# A nanobody against a Desulfovibrio VRR-NUC domain protein

The binder, a nanobody, covered a patch of the VRR-NUC domain-containing protein from Desulfovibrio made of helices, neighbouring strands and the loops beside them. This surface mixed hydrophobic side chains with positively charged ones. All structures and outcomes here were computed predictions, and none was confirmed by experiment.

Target sequence: MPTPKIGRVRKIIPSEHAEQAALFDWWNLQHADRRELLFAIPNGGARTAITGARLKAEGVRKGIPDVFLALPCGGHAGLWIEMKRQAGSHPTPTQAAMLARLRNVGYAAKVCCGFDEAKAAIERYLAGREV

Starting nanobody: QVQLQESGGGLVQPGGSLRLSCAASGFTISYYAMGWFRQAPGKEREFVAASLAGGGRTNYADSVKGRFTISTDNAKNTVYLQMNSLNSGDTAVYYCAASDFVLGNTLDEEDVKYWGQGTQVTVSS

Folding the sequences together gives this model.
């Protein structure tokens, strides 16, 4: 039986929101001169009954990745990142199909499990341009 | 559980042919870049072939161009490497590889997400 002081001695895995926020904290600090070129795609909203319908009417797409780096590099038109909270997570079939579509039209795209993977993907991507 | 399972390796005479297969489970190969690497004794693992963007583009190492052909069967979730005109320089363990992150026109080893266990190909006279 877990105890209140430590639960089942499990660490709380950061939410997808927390991992994404950490990514933007890092980006905004390390790339201040191009801060606006990394941005999130709104995929959720307020919990009111009409929020989902409003987002859909405004062009939100199922499976679109969470984050976009709007910087052409290494022959790619930009980098799309699907954020997941933990290692071993897989994209849904809809997300996987969208990632493949985006790659086919000239983007780089990656599923990243947590902040560290997303940071590494951005760094790897940018290394191609800086040649 | 993601798995890549190679088969089709073996002993072959110089000038011979062999077809390697890599059956994937736990993911859909058409959403990934699929490729083959090989490692000869005493050497670093090297790129052999890739089928990029769900099979639309292929790339080959210079040492195998014109002799090897990568292909995919999406219905069977399987990638193949047809190896013709084999020579002793092709002796190696061959590894199937999958990546969801391809930069440029090749599959870099550091971007490989899933590896197979490898299958031995031996070309001997």
């Amino acid at each position: 039986m877990p105890t209140p002081k430590i639960g089942r001695v499990r660490k709380i895995i950061p939410s997808e929101h927390a991992e994404q926020a950490a990514l933007f904290d890092w980006w905004n600090l390390q790339h201040a001169d191009r801060r606006e070129l990394l941005f999130a795609i709104p995929n959720g909203g307020a919990r009111t009954a009409i929020t989902g319908a409003r987002l859909k009417a405004e062009g939100v797409r199922k499976g679109i990745p969470d984050v976009f780096l709007a910087l052409p590099c290494g022959g790619h038109a930009g980098l799309w990142i699907e954020m997941k909270r933990q290692a071993g997570s897989h994209p849904t079939p809809t997300q996987a199909a969208m990632l493949a579509r985006l790659r086919n039209v000239g983007y780089a795209a990656k599923v990243c499990c947590g902040f560290d993977e997303a940071k590494a993907a951005i760094e790897r991507y940018l290394a191609g341009r800086e040649v | 559980q993601v798995q890549l399972q190679e088969s089709g390796g073996g002993l072959v005479q110089p000038g011979g042919s062999l077809r390697l297969s890599c059956a994937a489970s736990g993911f859909t190969i058409s959403y990934y870049a699929m490729g083959w690497f090989r490692q000869a004794p005493g050497k670093e693992r090297e790129f052999v072939a890739a089928s990029l963007a769900g099979g639309g583009r292929t790339n080959y190492a210079d040492s195998v161009k014109g002799r090897f052909t990568i292909s995919t069967d999406n219905a069977k979730n399987t990638v193949y490497l047809q190896m013709n005109s084999l020579n002793s320089g092709d002796t190696a363990v061959y590894y199937c590889a999958a990546s969801d992150f391809v930069l440029g026109n090749t599959l870099d080893e550091e971007d490989v997400k899933y590896w197979g266990q490898g299958t031995q190909v031996t070309v001997s006279s």

Residues are numbered sequentially along each chain, not by an antibody scheme. At the start, binder Y31 in CDR1 lay against the target's helical A96, A97 and A100. CDR3 supplied the hydrophobic F101 and L103, along with acidic residues that paired with target K110 and R124. Each trial altered the working design, meaning the best design up to that point, and was compared with it.

## Trial 1: L103->Q

Binder L103 in CDR3 rested against target R124 and Y125. The model said L103->Q greatly weakened the interface. The variant could not be placed reliably on the target, probably because a polar amide was a poor substitute for leucine against a tyrosine ring and the hydrocarbon stem of an arginine.

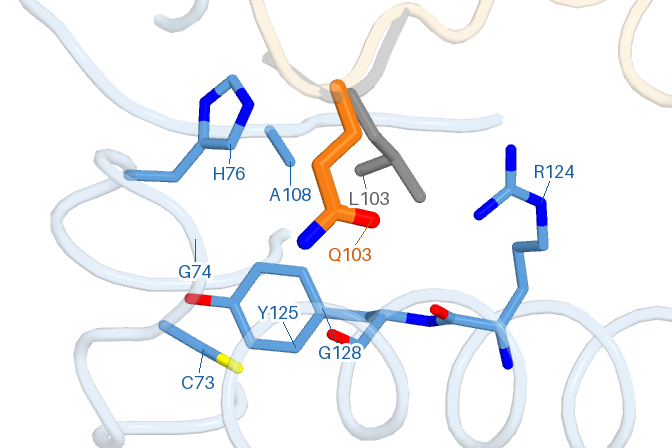
L103->Q laid onto the earlier pose near target R124 and Y125, with the old side chain gray, the new one orange and target residues blue. Throughout, dashed lines are the polar contacts of just the one model drawn; the description keeps to bonds found in a majority of the models.

## Trial 2: L103->W

The same leucine, next to target R124 and Y125, became tryptophan. Our model suggested that this severely hindered recognition of the target. No dependable binding arrangement emerged. Tryptophan is hydrophobic too, so its bulk or flat shape was the likely problem.

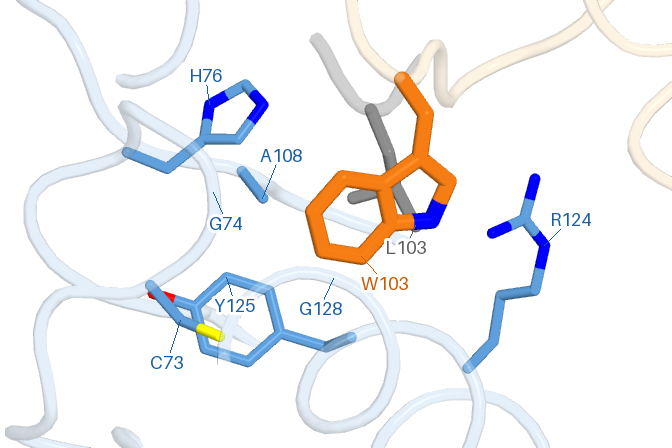
L103->W laid onto the earlier pose, with target H76, R124 and Y125.

## Trial 3: F27->W

Binder F27 in CDR1 had no consistent contact with the target. The takeaway for F27->W was that predicted binding improved, and the change entered the working design. The tryptophan had no consistent contact at this stage either, so the contacts did not explain the gain.

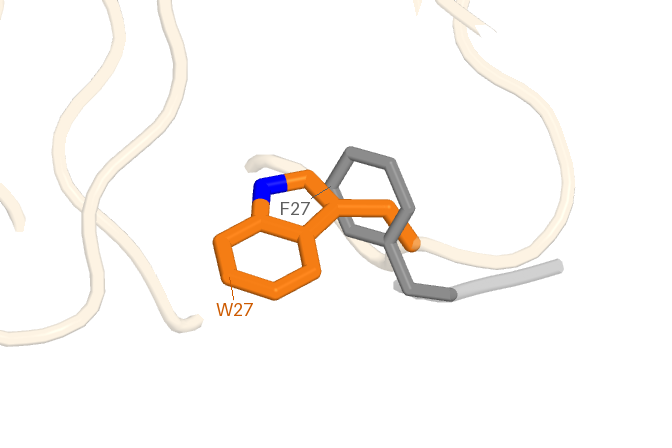
F27->W, with no target residue near enough to draw.

## Trial 4: D100->E

Binder D100 in CDR3 formed a salt bridge with target K110 and a backbone hydrogen bond to target R103. According to the model, D100->E weakened the interface sharply. The binder's position became uncertain. Glutamate kept the charge but added a methylene, which suggested that this pairing depended on reach as well as charge.

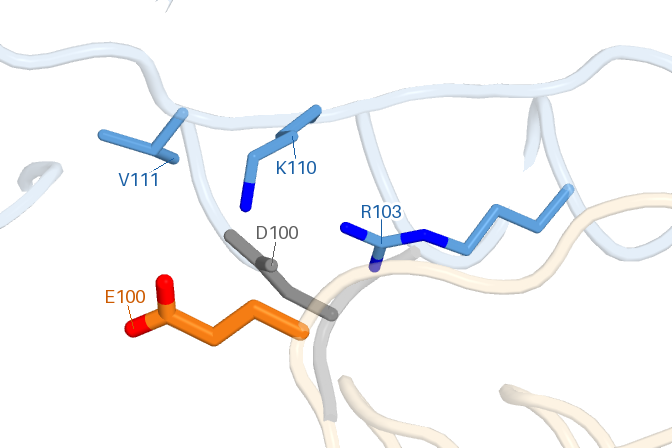
D100->E beside target R103, K110 and V111.

## Trial 5: F101->A and L103->S

Binder F101 sat against target L79, K110 and A121, and binder L103 against target R124 and Y125. Our model suggested that F101->A with L103->S badly hindered recognition. No credible complex was found. Removing so much hydrophobic surface from CDR3 was the likely cause, though the effects of the two changes could not be separated.

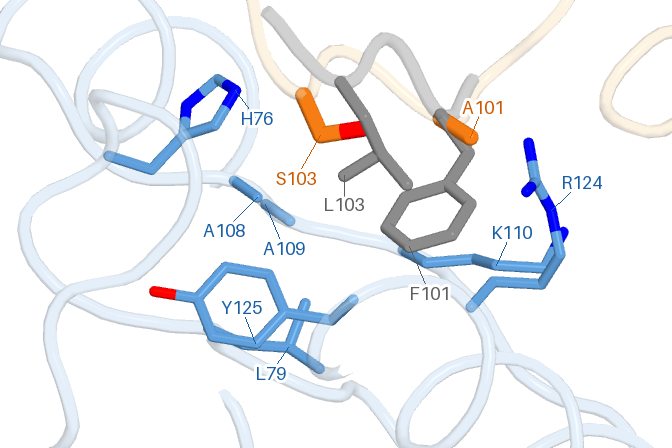
F101->A and L103->S laid onto the earlier pose, with target L79, K110, R124 and Y125.

## Trial 6: S30->L

Binder S30 in CDR1 made no lasting contact with the target. With S30->L, predicted binding improved, and the leucine joined W27 in the working design.

L30 covered target A96, A97 and A100. Binder Y31 gained packing against target R103 and K110 and a hydrogen bond to the backbone of target V111, while binder D108 and E110 lost their salt bridges to target R124. The alanine methyl groups probably offered leucine a good hydrophobic surface, and its arrival may have helped seat Y31.

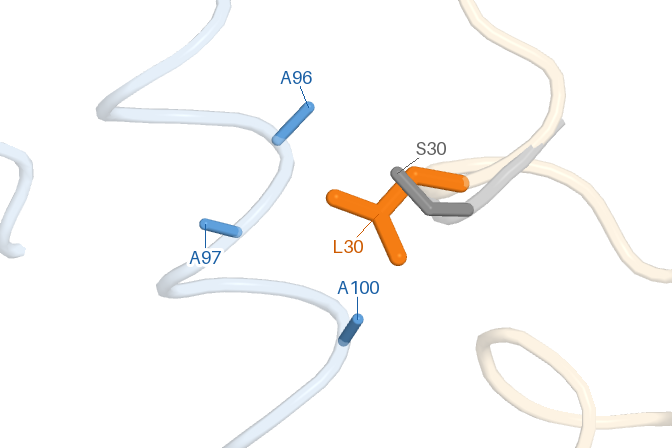
S30->L with the old binder laid onto the new pose, beside target A96, A97 and A100.

## Trial 7: Y32->S

Binder Y32 in CDR1 leaned on target H90 and hydrogen-bonded to it. The model said Y32->S left a much weaker interface, and it gave no trustworthy placement. Serine retained a hydroxyl but presumably lacked the length and ring surface to engage the histidine.

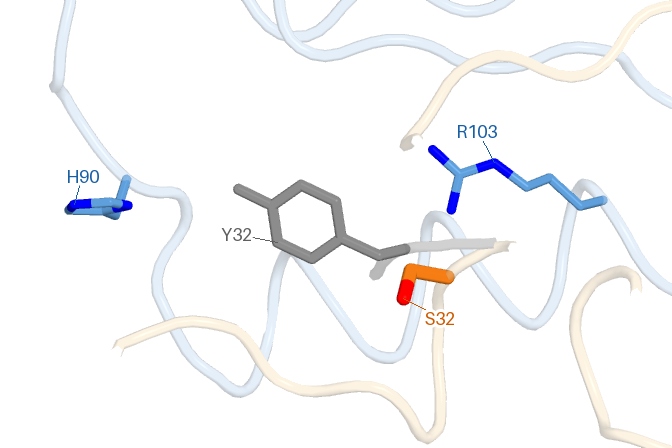
Y32->S near target H90 and R103.

## Trial 8: G56->K

Binder G56 in CDR2 only grazed target N104. Our model suggested that G56->K strongly hindered recognition. The lysine found no stable partner. Binder L30 lost target A96 and A97, and binder Y31 lost target K110, although binder E110 returned to target R124. The loop may have needed glycine's flexibility, or the added positive charge may have suited this basic surface poorly.

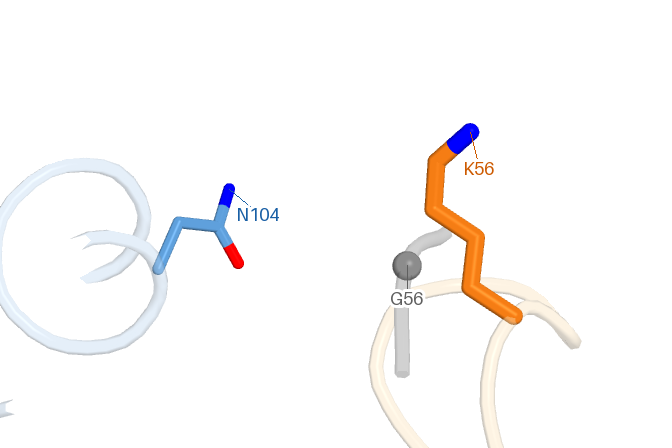
G56->K near target N104.

## Trial 9: L103->Y

Binder L103 still lay against target R124 and Y125. The takeaway for L103->Y was that computed binding deteriorated greatly. As with tryptophan, the binder could not be positioned with confidence, consistent with a site that preferred a compact aliphatic side chain to a ring.

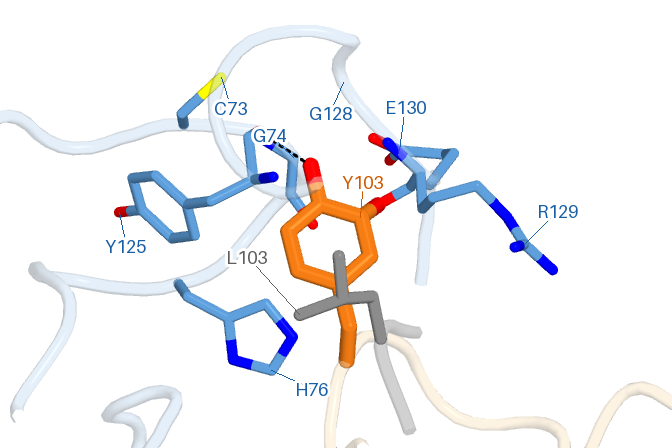
L103->Y among target H76, Y125, G128 and R129.

## Trial 10: Y31->F

Binder Y31 touched target P91, A96, L99, R103, K110 and V111. It also made a backbone hydrogen bond to R103 and bonded to the backbone of V111. In the model, Y31->F weakened the interface severely.

F31 kept only the A96 contact and the bond to R103. Binder L30 left the alanine patch, and restored salt bridges from binder D108 and E110 to target R124 did not compensate. Since only the hydroxyl was removed, its bond to V111 probably held the ring in place.

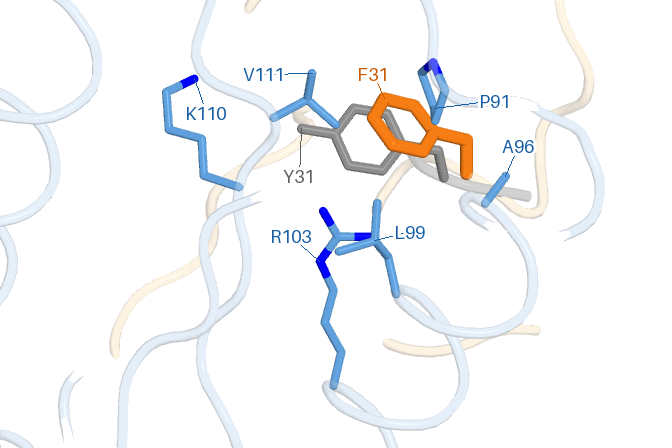
Y31->F with target P91, A96, L99, R103, K110 and V111.

## Trial 11: G26->P and D108->S

Neither binder G26 in CDR1 nor binder D108 in CDR3 had a persistent target contact in the working design. Our model suggested that G26->P with D108->S enhanced recognition, and both were carried forward.

Neither new residue engaged the target steadily. Binder Y31 lost its packing with target K110, and binder A53 lost a backbone hydrogen bond to target N104, so the contacts did not account for the result. Proline may have stiffened CDR1, but neither change was tested alone.

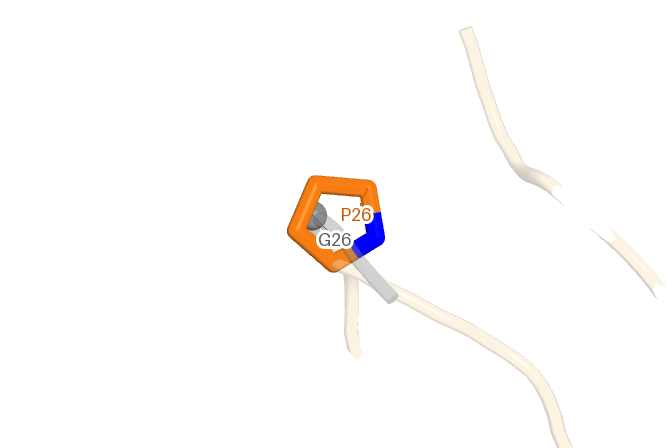
G26->P, with no target residue close enough to appear.

## Trial 12: G54->A

Binder G54 in CDR2 brushed target A100 and N104. For G54->A, predicted binding held about steady, and the working design kept glycine. Alanine touched the same residues just as lightly, suggesting room for a methyl group but little to gain from it.

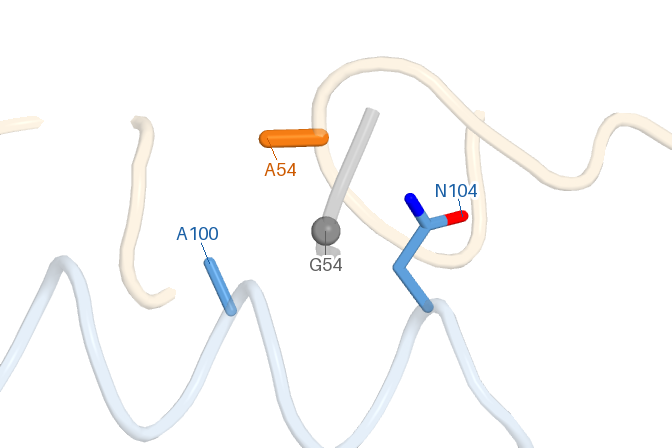
G54->A beside target A100 and N104.

## Trial 13: Y32->P

Binder Y32 was hydrogen-bonded to target H90. The model said Y32->P greatly weakened the interface. Proline met target R103 instead, and the binder shifted, with its L30 leaving target A97 and A100 and its Y31 leaving target P91. Like serine, proline could not replace the bond to H90, and it may also have distorted the loop.

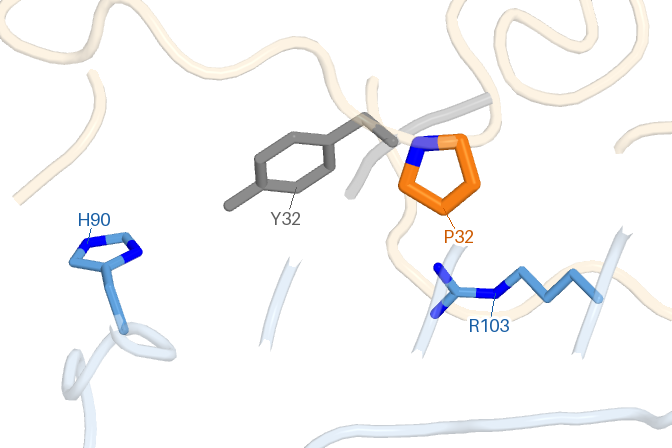
Y32->P with target H90 and R103.

## Trial 14: Y31->V and G54->S

Binder Y31 nestled among target P91, L99, R103 and V111, while binder G54 skimmed target A100 and N104. Our model suggested that Y31->V with G54->S severely hindered recognition. V31 touched target A96 and kept the backbone bond to R103, but lost the tyrosine's packing and its bond to V111. S54 remained as peripheral as glycine. The contacts pointed toward the missing tyrosine, though the trial isolated neither change.

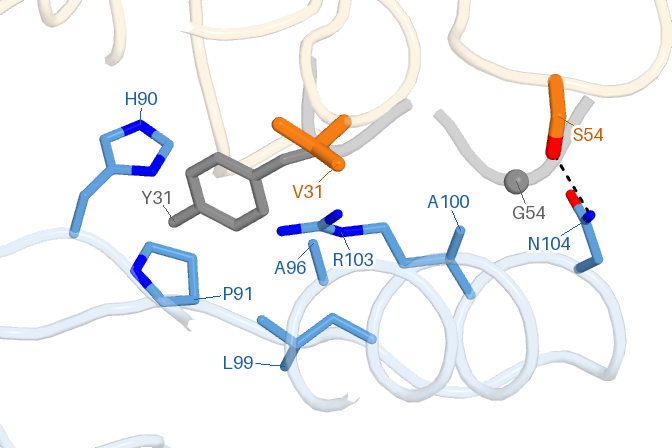
Y31->V and G54->S with target P91, A96, L99, A100, R103 and N104.

## Trial 15: A53->P

Binder A53 in CDR2 rested on target R103. The takeaway for A53->P was a large deterioration in modelled binding. Proline made only glancing contact with target R103 and N104, and the binder moved. Its W27 lost a hydrogen bond that it had by then formed with target H90, and its L30 lost target A97 and A100. Proline's constrained backbone probably kept CDR2 from settling against the helix.

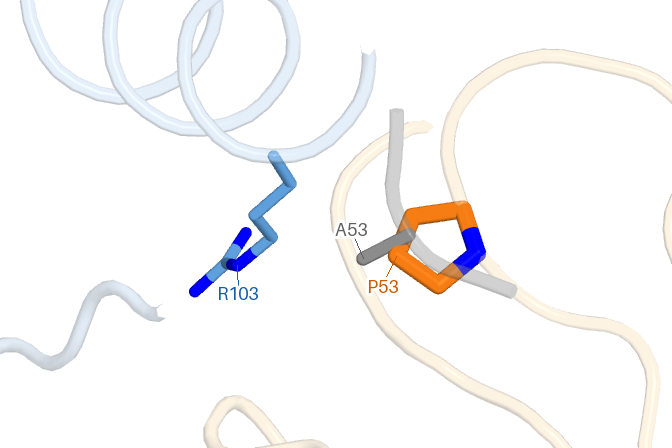
A53->P next to target R103.

## Trial 16: L30->I

Binder L30 lay across target A97 and A100. According to the model, L30->I made the interface far weaker. Isoleucine held no regular contact, and the binder shifted. Its Y31 moved from target P91 and L99 onto A96 and A97, and its W27 lost the bond to target H90. The two side chains are isomers, so branching next to the backbone was the likely obstacle.

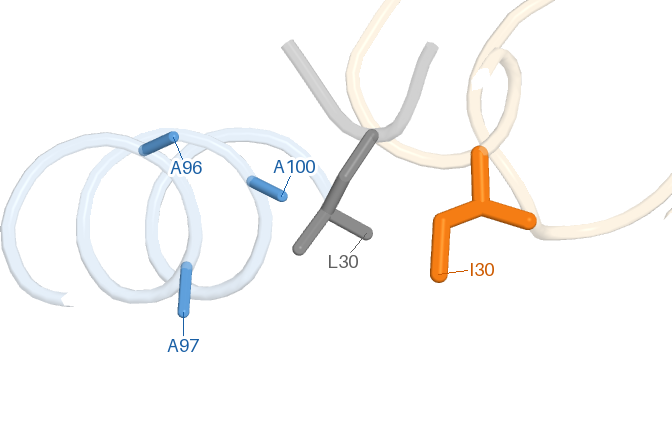
L30->I beside target A96, A97 and A100.

## Trial 17: L103->F

Binder L103, in contact with target R124 and Y125, became phenylalanine. Our model suggested that this strongly hindered recognition. F103 kept both partners and added target H76, and binder F101 reached target Y125, but binder K113 came close to the like-charged target K110. The ring may have forced a less favorable CDR3 arrangement despite the extra packing, in line with the other aromatic replacements.

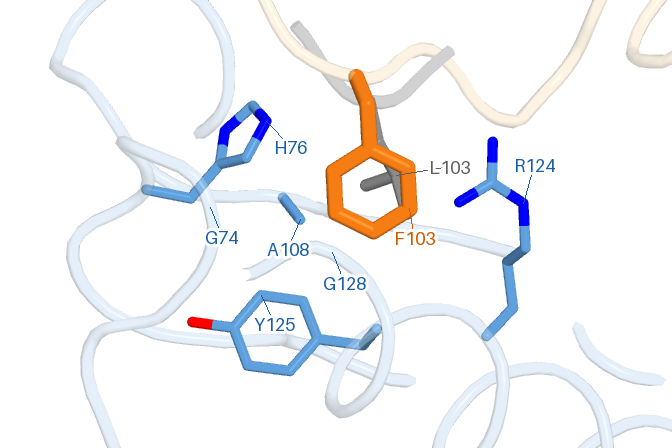
L103->F with target H76, R124 and Y125.

## The final design

The best design came from trial 11 and carried G26->P, F27->W, S30->L and D108->S. Its predicted binding was far better than that of the starting nanobody, although confidence in the modelled interface was only moderate.

Final sequence: QVQLQESGGGLVQPGGSLRLSCAASPWTILYYAMGWFRQAPGKEREFVAASLAGGGRTNYADSVKGRFTISTDNAKNTVYLQMNSLNSGDTAVYYCAASDFVLGNTLSEEDVKYWGQGTQVTVSS

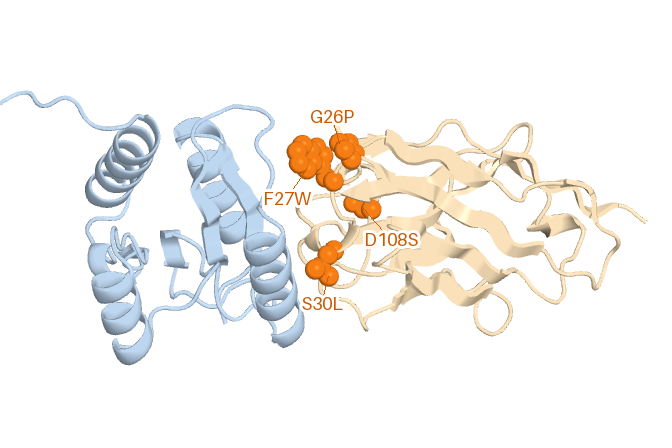
The whole final complex, with the target pale blue, the binder pale orange and the side chains that differ from the start as orange spheres.

## What this target wants from a binder

In CDR1, the predictions favored leucine at 30 on the target's alanine-rich helix, and tyrosine at 31 with its ring among target P91, L99 and R103 and its hydroxyl on the backbone of V111. They also favored tryptophan at 27 and tyrosine at 32, both of which ended up hydrogen-bonded to target H90.

In CDR3, they favored the short acid D100 opposite target K110, and leucine at 103 against target R124 and Y125. Binder F101 packed against target L79, K110, A121 and R124, and binder D111 paired with R124, though F101 was never changed alone and D111 was never changed. CDR2 fared best with small residues: alanine at 53, glycine or alanine at 54, and glycine at 56.

The predictions argued against polar or aromatic residues at binder position 103, serine at 32, proline at 32 or 53, and lysine at 56. Even the conservative L30->I, Y31->F and D100->E were costly. Extra salt bridges to target R124 appeared in several much poorer variants, so the predictions favored keeping CDR1 seated over gaining those charge pairs.